Substitutions in an antibody Fv directed at a bacterial HIT domain-containing protein

The site on this bacterial HIT domain-containing protein posed a problem of mixed chemistry. Acidic and basic side chains, many of them on loops, lay among small nonpolar patches, so a binder had to accommodate both charges while covering the surface between them. All structures and binding outcomes described here were computed, and none came from an assay.

Target sequence: MTCIFCQILARELPGEILYEDEDLGVIRDVNPEAPVHLLIIPKRHFDSMNSLDEKTAQIAAKMFLAAKKMAEAHGIQSGYKVLINNGMGAGQQVRHLHMHLMGGWERRQGRR

Starting Fv: VH: EVQLQESGAELMKPGASVKISCKATGYNIADYWLEWIKQRPGHSLEWIGEINPLFGKIYYNEKVKGKVTFTADASSNTAYMQLSSLTSEDSAVYYCARFSKEGMYWGQGTTLTVSS VL: DIELTQSPATLSVTPGDSVSLSCRASQSVDDQLHWYQQKSHESPRLLIKYANKLLSGIPSRFSGSGSGTDFTLSINSVETEDFGVYFCQQRFSRVRTFGGGTKLDIK

Here is the predicted structure of the unmutated complex.
């Protein structure tokens, strides 16, 4: 298995696993773009959203619920972004479906 | 070469506590998860749990919560498992192990005998 | 916890026979099913990772197949060194679990 996310979740490579259930693992992004930047990753390998079908699409719902849980646990529930870069042309760097959870920026002026 | 060297066999009385060590050579224990696995005579293998010393993460099998405690000492490159309130059900061989790309590195096993 | 059921519990064969060992999971473990061999008084030895990936140094007479819930370890032309106990393990869930084992005995 050559996928780095699969290897981290399988314990073949080191990594801080912040959350893990039957379907998902959550790790920190090693190159964060926000004060809180987490990756929500299906344990099952899907190359991207293009690999989902009607039988496997339920993983998307679980990823959204995990994002909500992680946002609360990391104190960003009042404002966070979720993002899936789907495909190399959209900036997907690891060929394993994953959702970015980002937040924790200081409030902009007037939104403090 | 990665090696895991466990402490020697233990003969203990019921109610006592014991601490089993697992010294790693060939890598830094802080870099990888280390697992502990129990095998009673004539039984299958039972996953006890795992520790990642760098992040201080510990996961125990729910069945052994309260029985075992994992610690690690990076300076001696050694992990520890303490078992408390020993009973005859704790008599087993205990392995430390590390899952990797190359396979699974196992300690040689520590035989614990709890005599009643 | 994900339960793994191995069958048969014991398999008696003559060297040269070909055998198949079964492991069934109580729920899908995808391809996260691994096979170990344990000989008397030894630590377990990992033979196959991810259902069908034979580790370096393991004889080619060993092979694995399956995904999801049903998995098979096959040994083509058993040799005397192959006798021992075989365990399957799932690493899909955080709580790793092993099957009860299949003892491969000489007939």
């Amino acid at each position: 298995m050559t996928c780095i996310f699969c290897q981290i979740l399988a314990r073949e490579l080191p990594g801080e696993i912040l959350y893990e259930d039957e379907d998902l693992g959550v790790i920190r992004d090693v190159n964060p773009e926000a004060p809180v930047h987490l990756l929500i990753i299906p344990k099952r390998h899907f190359d991207s959203m293009n690999s989902l079908d009607e039988k496997t699409a339920q993983i998307a719902a679980k990823m959204f619920l995990a994002a909500k849980k992680m946002a609360e646990a990391h104190g960003i529930q009042s404002g966070y972004k979720v993002l899936i870069n789907n495909g190399m042309g959209a900036g997907q760097q690891v060929r394993h479906l994953h959702m970015h959870l980002m937040g924790g920026w200081e409030r902009r002026q007037g939104r403090r | 070469e990665v090696q895991l060297q466990e402490s020697g066999a233990e003969l203990m009385k019921p109610g006592a506590s014991v601490k089993i060590s697992c010294k790693a050579t060939g890598y830094n224990i802080a870099d990888y998860w280390l697992e502990w696995i129990k095998q009673r005579p004539g039984h299958s293998l039972e996953w006890i749990g795992e520790i990642n010393p760098l992040f201080g993460k510990i996961y125990y099998n729910e069945k052994v919560k309260g029985k075992v405690t994992f610690t690690a000492d990076a300076s001696s490159n050694t992990a520890y498992m303490q078992l408390s309130s020993l009973t005859s059900e704790d008599s087993a061989v205990y392995y430390c192990a590390r899952f990797s790309k190359e396979g699974m590195y196992w300690g040689q096993g520590t035989t614990l005998t709890v005599s009643s | 916890d994900i339960e793994l059921t191995q069958s048969p519990a014991t398999l008696s064969v003559t060297p040269g026979d070909s055998v198949s060992l079964s492991c069934r999971a109580s729920q899908s473990v995808d391809d996260q099913l691994h096979w170990y061999q344990q000989k008397s008084h030894e630590s377990p030895r990992l033979l196959i990772k991810y259902a069908n990936k034979l580790l370096s140094g393991i004889p080619s007479r060993f092979s694995g197949s399956g995904s999801g819930t049903d998995f098979t370890l096959s040994i083509n032309s058993v040799e005397t060194e192959d006798f021992g106990v075989y365990f399957c393990q799932q690493r899909f869930s955080r709580v790793r679990t092993f099957g009860g084992g299949t003892k491969l005995d000489i007939k």

Numbering runs sequentially along each chain. Binder residues carry the prefix VH or VL, and unprefixed residues belong to the target. In the starting model, which was the first baseline, salt bridges joined VH E50 to R11, VL K49 to E12 and VL D30 to R44.

Round 1 tested VL K49→N + VL S93→N. The framework lysine had paired with E12, while the CDR-L3 serine only grazed K43. The variant underperformed in silico by a wide margin and was dropped. It could not be placed reliably on the target. Removing the charge opposite E12 was a plausible cause, although the two substitutions were not separated.

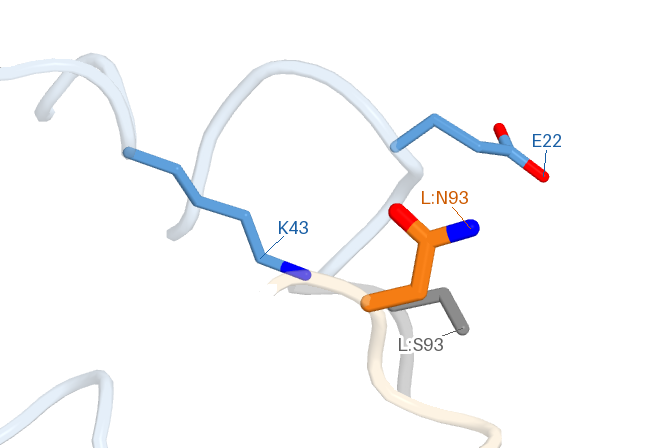
VL S93→N with target E22 and K43, showing the old side chain in gray, the new one in orange and target residues in blue. Dashes in these pictures mark polar contacts in a single prediction; the text counts only contacts that most of the models share.

Round 2 combined VL R91→K + VL F92→E in CDR-L3. The arginine had lightly touched A10 and R11, and the phenylalanine had rested against K43, with a hydrogen bond from its own backbone. A large predicted loss followed, leaving the baseline unchanged. No dependable binding geometry emerged. Exchanging an aromatic ring for a carboxylate may have cost packing, but the lysine could also have contributed.

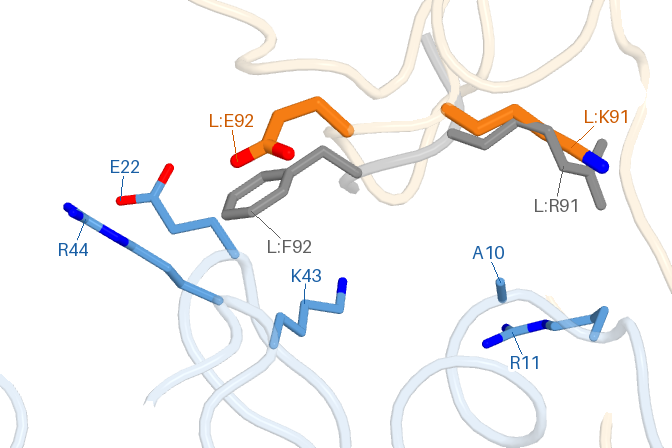
VL R91→K + VL F92→E with target A10, R11, K43 and R44.

Round 3 introduced VH W33→Y in CDR-H1, where tryptophan had covered R11 and I17. Predicted binding was essentially unchanged, and the substitution was not kept. Tyrosine retained the R11 contact and traded packing on I17 for a hydrogen bond to its backbone. VH Y32 gained contacts with E12 and L13 while VL F92 and VL R96 lost packing, so the changes may have cancelled.

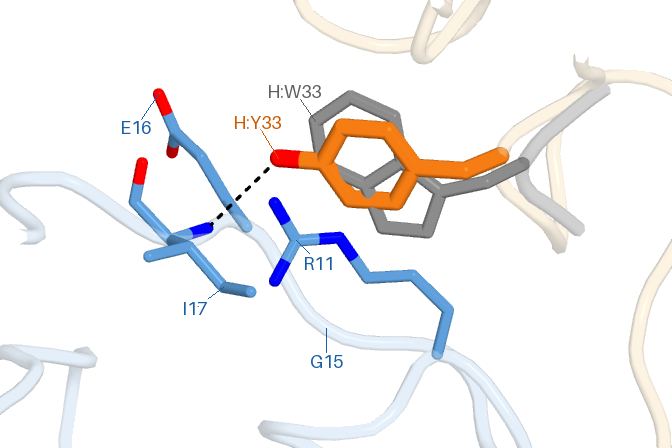
VH W33→Y with target R11, G15, E16 and I17.

Round 4 made VH E50→W + VH K101→Y + VL Q32→I. The CDR-H2 glutamate had paired with R11, the CDR-H3 lysine had lain against E12, and the CDR-L1 glutamine had brushed A10. The set was predicted to weaken binding greatly and was discarded. The modelled complex was too uncertain to assign contacts. Replacing the charge partner of R11 with a bulky indole was one likely liability.

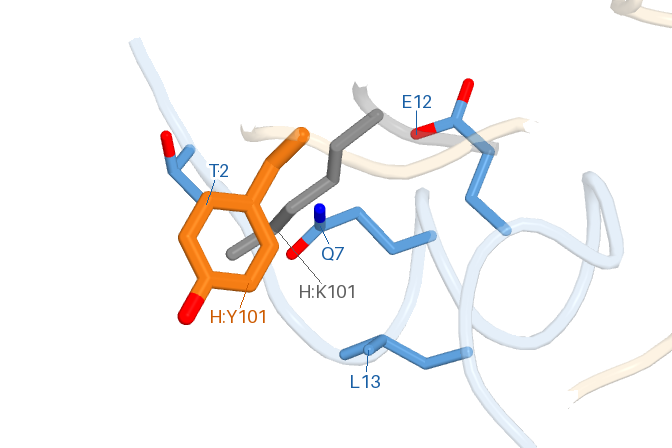
VH K101→Y with target T2, Q7, E12 and L13.

Round 5 paired VH Y59→F + VL Q32→K. Both original residues had made only marginal contact, the CDR-H2 tyrosine with R11 and I17 and the glutamine with A10. The pair outperformed the baseline in silico and replaced it. Phenylalanine remained peripheral, whereas lysine reached C6 on the target helix. That added packing offered a possible explanation, though neither substitution was tested alone.

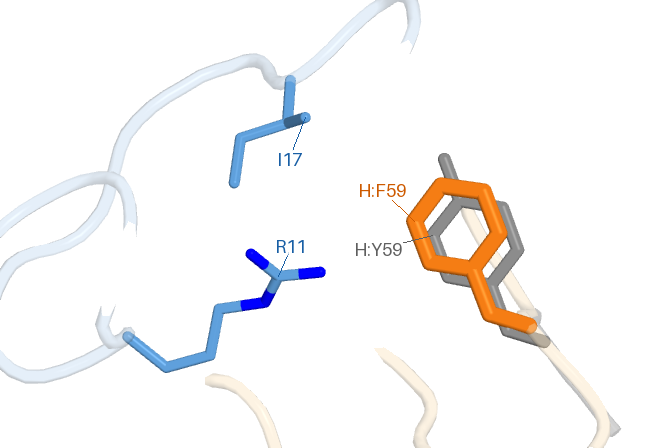
VH Y59→F with target R11 and I17.

Round 6 applied VH W33→Y to the new baseline, in which tryptophan still contacted R11 and I17. The result was a predicted gain, and it was carried forward. This time tyrosine kept both packing contacts while hydrogen bonding to the I17 backbone. VH Y32 also met L13 and VH K57 met E16, although VL R94 came near the like-charged R11. The contrast with round 3 suggested that the value of the smaller, hydroxyl-bearing ring depended on its surroundings.

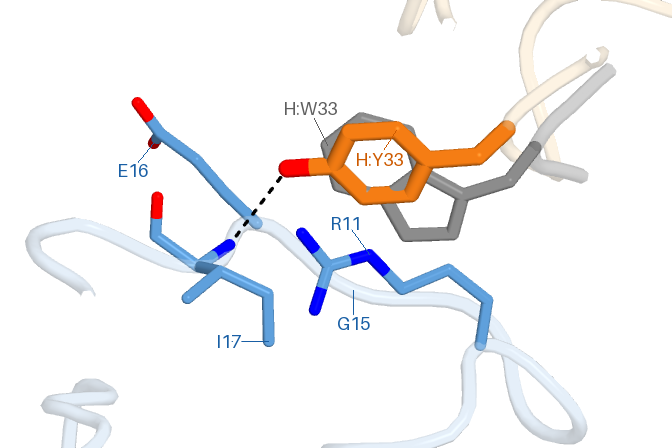
VH W33→Y with target R11, G15, E16 and I17.

Round 7 examined VL F92→V. The ring now lay across both K43 and R44, with its backbone bonded to K43. The variant was predicted to bind more weakly and was set aside. Valine preserved that bond but lost both packing contacts, and hydrogen bonds from VL D30 to the H45 backbone and VL R91 to the A10 backbone disappeared. A short, branched side chain probably could not span the long aliphatic portions of the two basic residues.

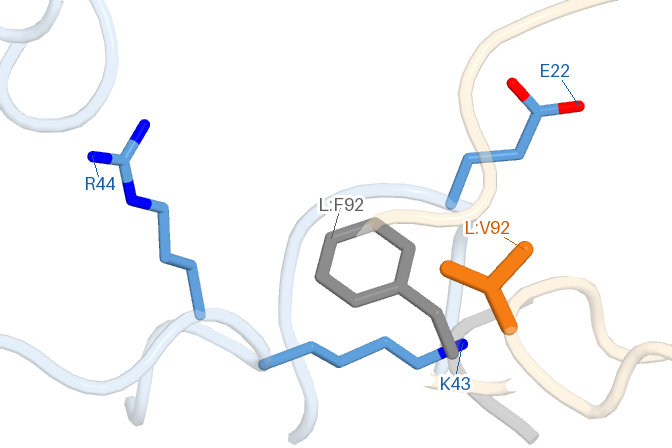
VL F92→V with target E22, K43 and R44.

Round 8 tested VH F55→Y + VH K101→P. The CDR-H2 phenylalanine had contacted E16, and the lysine at this stage lay against L13. Together they were predicted to strengthen binding, and both entered the baseline. Tyrosine stayed on E16, while proline covered both E12 and L13. Its compact ring may have fitted this loop or stiffened CDR-H3, but its share was not isolated. The gain came despite loss of the VH Y33 bond to I17 and the recent VH Y32 and VH K57 contacts.

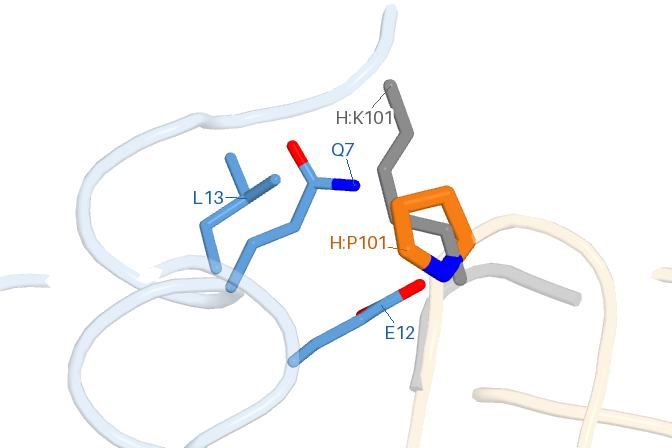
VH K101→P with target Q7, E12 and L13.

Round 9 reversed a CDR-L2 charge with VL K53→E, at a position that had no persistent target contact. The variant performed about as well as the baseline in silico and was not adopted. Glutamate packed against M1 and hydrogen bonded to its backbone. Contacts with a potentially mobile chain terminus may have been worth little.

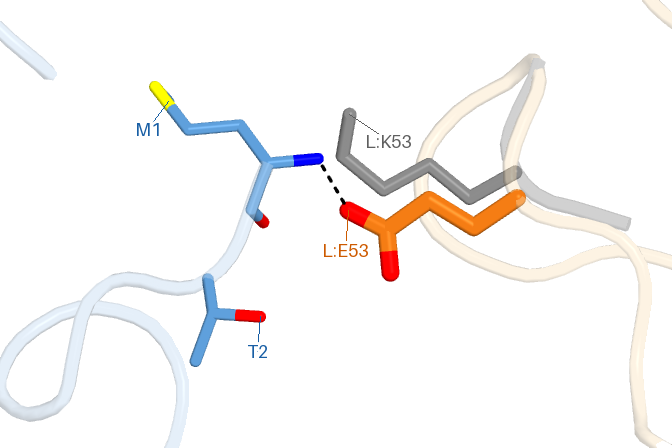
VL K53→E with target M1 and T2.

Round 10 introduced VL R94→N in CDR-L3. The arginine had engaged E20 through packing, a salt bridge and a bond to its backbone, while lying near R11. The outcome was a predicted loss, so arginine stayed. Asparagine kept only the packing, and VH F99 lost its contact with A10. The polar interactions with E20 apparently outweighed any repulsion from R11.

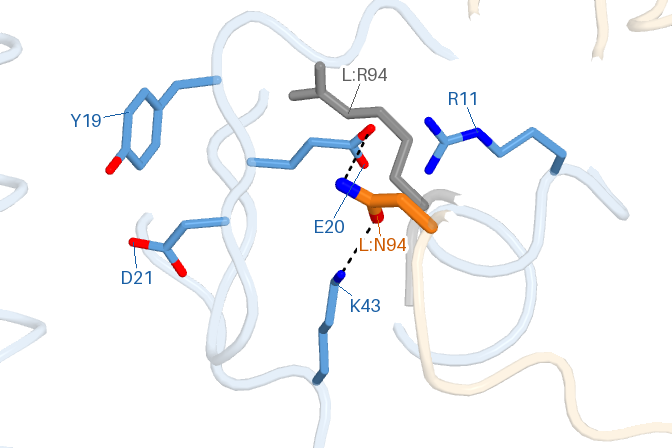
VL R94→N with target R11, Y19, E20, D21 and K43.

Round 11 combined VH Y55→F + VH P101→K + VL K32→N. The tyrosine had contacted E16, the proline E12 and L13, and the lysine C6. This design was predicted to bind far more weakly and was rejected. Phenylalanine held E16, but VH K101 only skimmed Q7 and E12, and VL N32 made no lasting contact. Packing on R11, A10 and R44 also diminished, and VH E50 approached the like-charged E20. Undoing round 8 while giving up C6 probably loosened several parts of the interface.

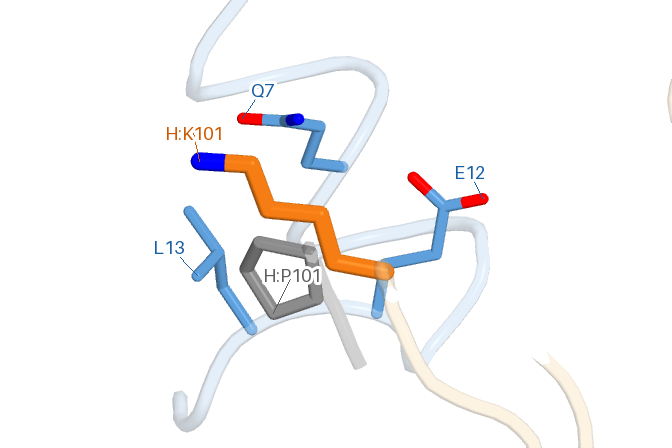
VH P101→K with target Q7, E12 and L13.

Round 12 shortened a CDR-H2 side chain with VH K57→S, where lysine had only grazed I17. There was no appreciable predicted change, and the baseline stood. Serine had no stable contact with the target, consistent with a position that contributed little in this design.

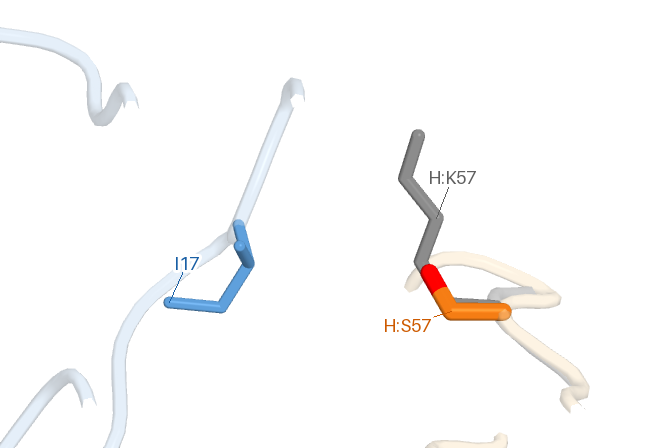
VH K57→S with target I17.

Round 13 made VH Y32→M + VH F99→Y + VL K32→I. The CDR-H1 tyrosine had rested on P14, the CDR-H3 phenylalanine on A10 and E12, and the lysine on C6. The combination underperformed severely in silico and was not retained. With no trustworthy model of the complex, the cause remained unresolved, although all three substitutions altered established packing sites.

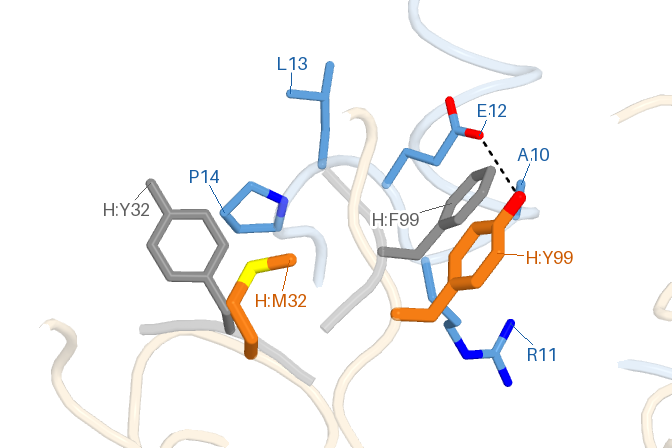
VH Y32→M + VH F99→Y with target A10, R11, E12, L13 and P14.

Round 14 tested VH P101→H + VL S93→Y. Proline had covered E12 and L13, and serine had scarcely reached K43. The predicted loss was large, and neither substitution was kept. Tyrosine found E22, but histidine made only glancing contact with Q7 and E12. VH E50 again lost packing on R11 and neared E20, and VL R96 lost its bond to the A10 backbone. The resemblance to round 11 implicated removal of the proline, without isolating it.

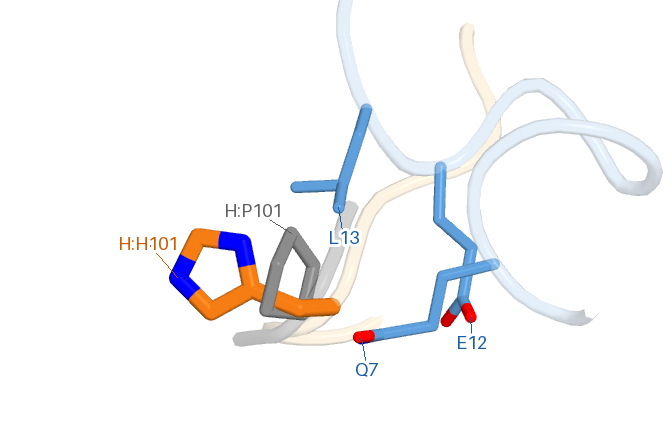
VH P101→H with target Q7, E12 and L13.

Round 15 combined VH Y55→T + VL K49→G + VL F92→Y. These residues had respectively packed against E16, paired with E12, and covered K43 and R44. The set was predicted to weaken binding sharply, and the baseline remained. VL Y92 reproduced the phenylalanine's contacts, whereas threonine hardly reached E16 and glycine abolished the salt bridge. The two smaller side chains were therefore the likelier causes, in keeping with round 1, which had also removed VL K49.

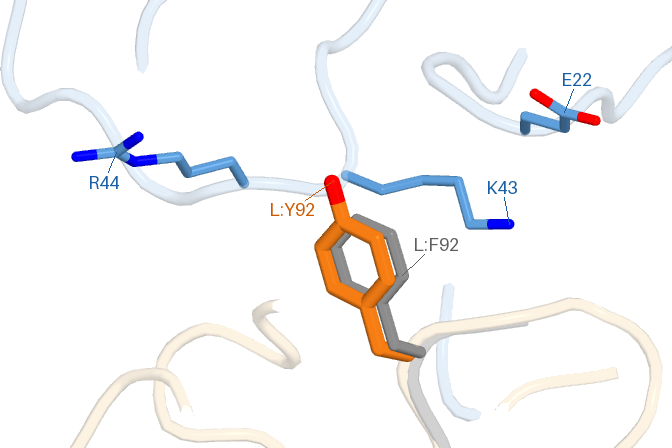
VL F92→Y with target E22, K43 and R44.

Round 16 introduced VH N52→I + VH K57→S + VL K53→E. Neither the CDR-H2 asparagine nor VL K53 had held a steady contact, and VH K57 had brushed I17. The variant was predicted to bind more tightly and became the baseline. Isoleucine packed against P14, glutamate engaged M1 as before, and serine stayed clear of the target. VH Y33 gained P14 packing and a bond to the G15 backbone, and VH Y55 reached G15, while VH F99 lost A10. Because the other two substitutions had been neutral individually, nonpolar contact between isoleucine and P14 was the likeliest explanation, though a joint effect remained possible.

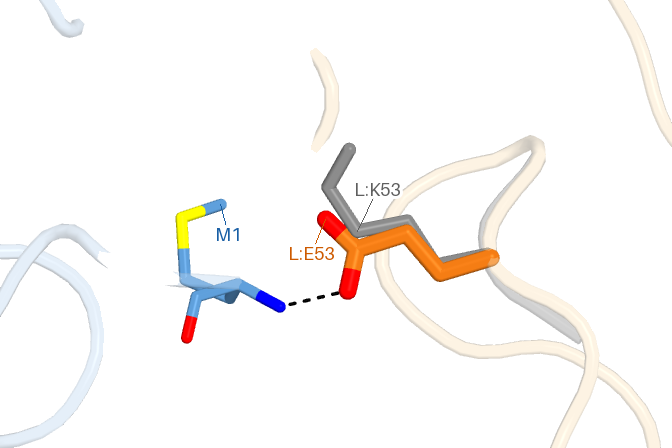
VL K53→E with target M1.

The round 16 design was the best overall, far outperforming the starting Fv in silico with a confidently modelled interface. It carried VH W33→Y + VH N52→I + VH F55→Y + VH K57→S + VH Y59→F + VH K101→P + VL Q32→K + VL K53→E.

Final Fv: VH: EVQLQESGAELMKPGASVKISCKATGYNIADYYLEWIKQRPGHSLEWIGEIIPLYGSIFYNEKVKGKVTFTADASSNTAYMQLSSLTSEDSAVYYCARFSPEGMYWGQGTTLTVSS VL: DIELTQSPATLSVTPGDSVSLSCRASQSVDDKLHWYQQKSHESPRLLIKYANELLSGIPSRFSGSGSGTDFTLSINSVETEDFGVYFCQQRFSRVRTFGGGTKLDIK

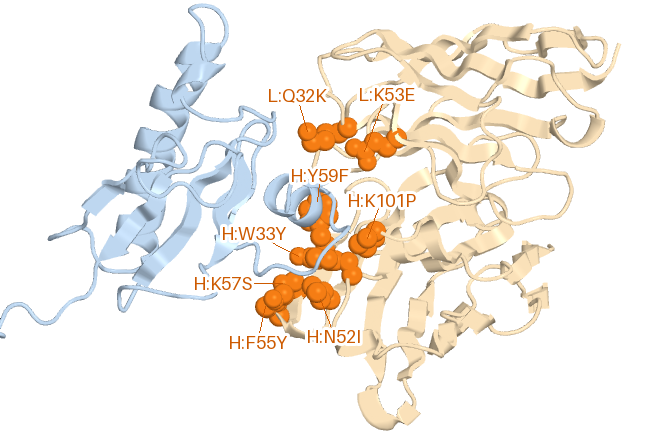
The final complex, with the target in pale blue, the binder in pale orange and side chains that differ from the start as orange spheres.

Overall, the predictions favored a binder that met the target's charges with opposite ones: VH E50 at R11, VL K49 at E12 and VL R94 at E20, of which only the last was tested alone. Around these pairs they favored close packing, with an aromatic ring at VL 92 across K43 and R44, proline at VH 101 against E12 and L13, and a long lysine at VL 32 reaching C6. The stretch from P14 to E16 suited tyrosines at VH 32, VH 33 and VH 55 together with a nonpolar residue at VH 52. VH F99 and VL Y50 flanked E12, and VL R91 and VL R96 bonded to the helix backbone. Many of these preferences rested on grouped substitutions or modelled contacts only, while single changes at VH 57 and VL 53 made little difference. The predictions argued against shrinking VL 92, replacing the CDR-H3 proline with lysine or histidine, and removing the salt-bridge partners of R11, E12 or E20.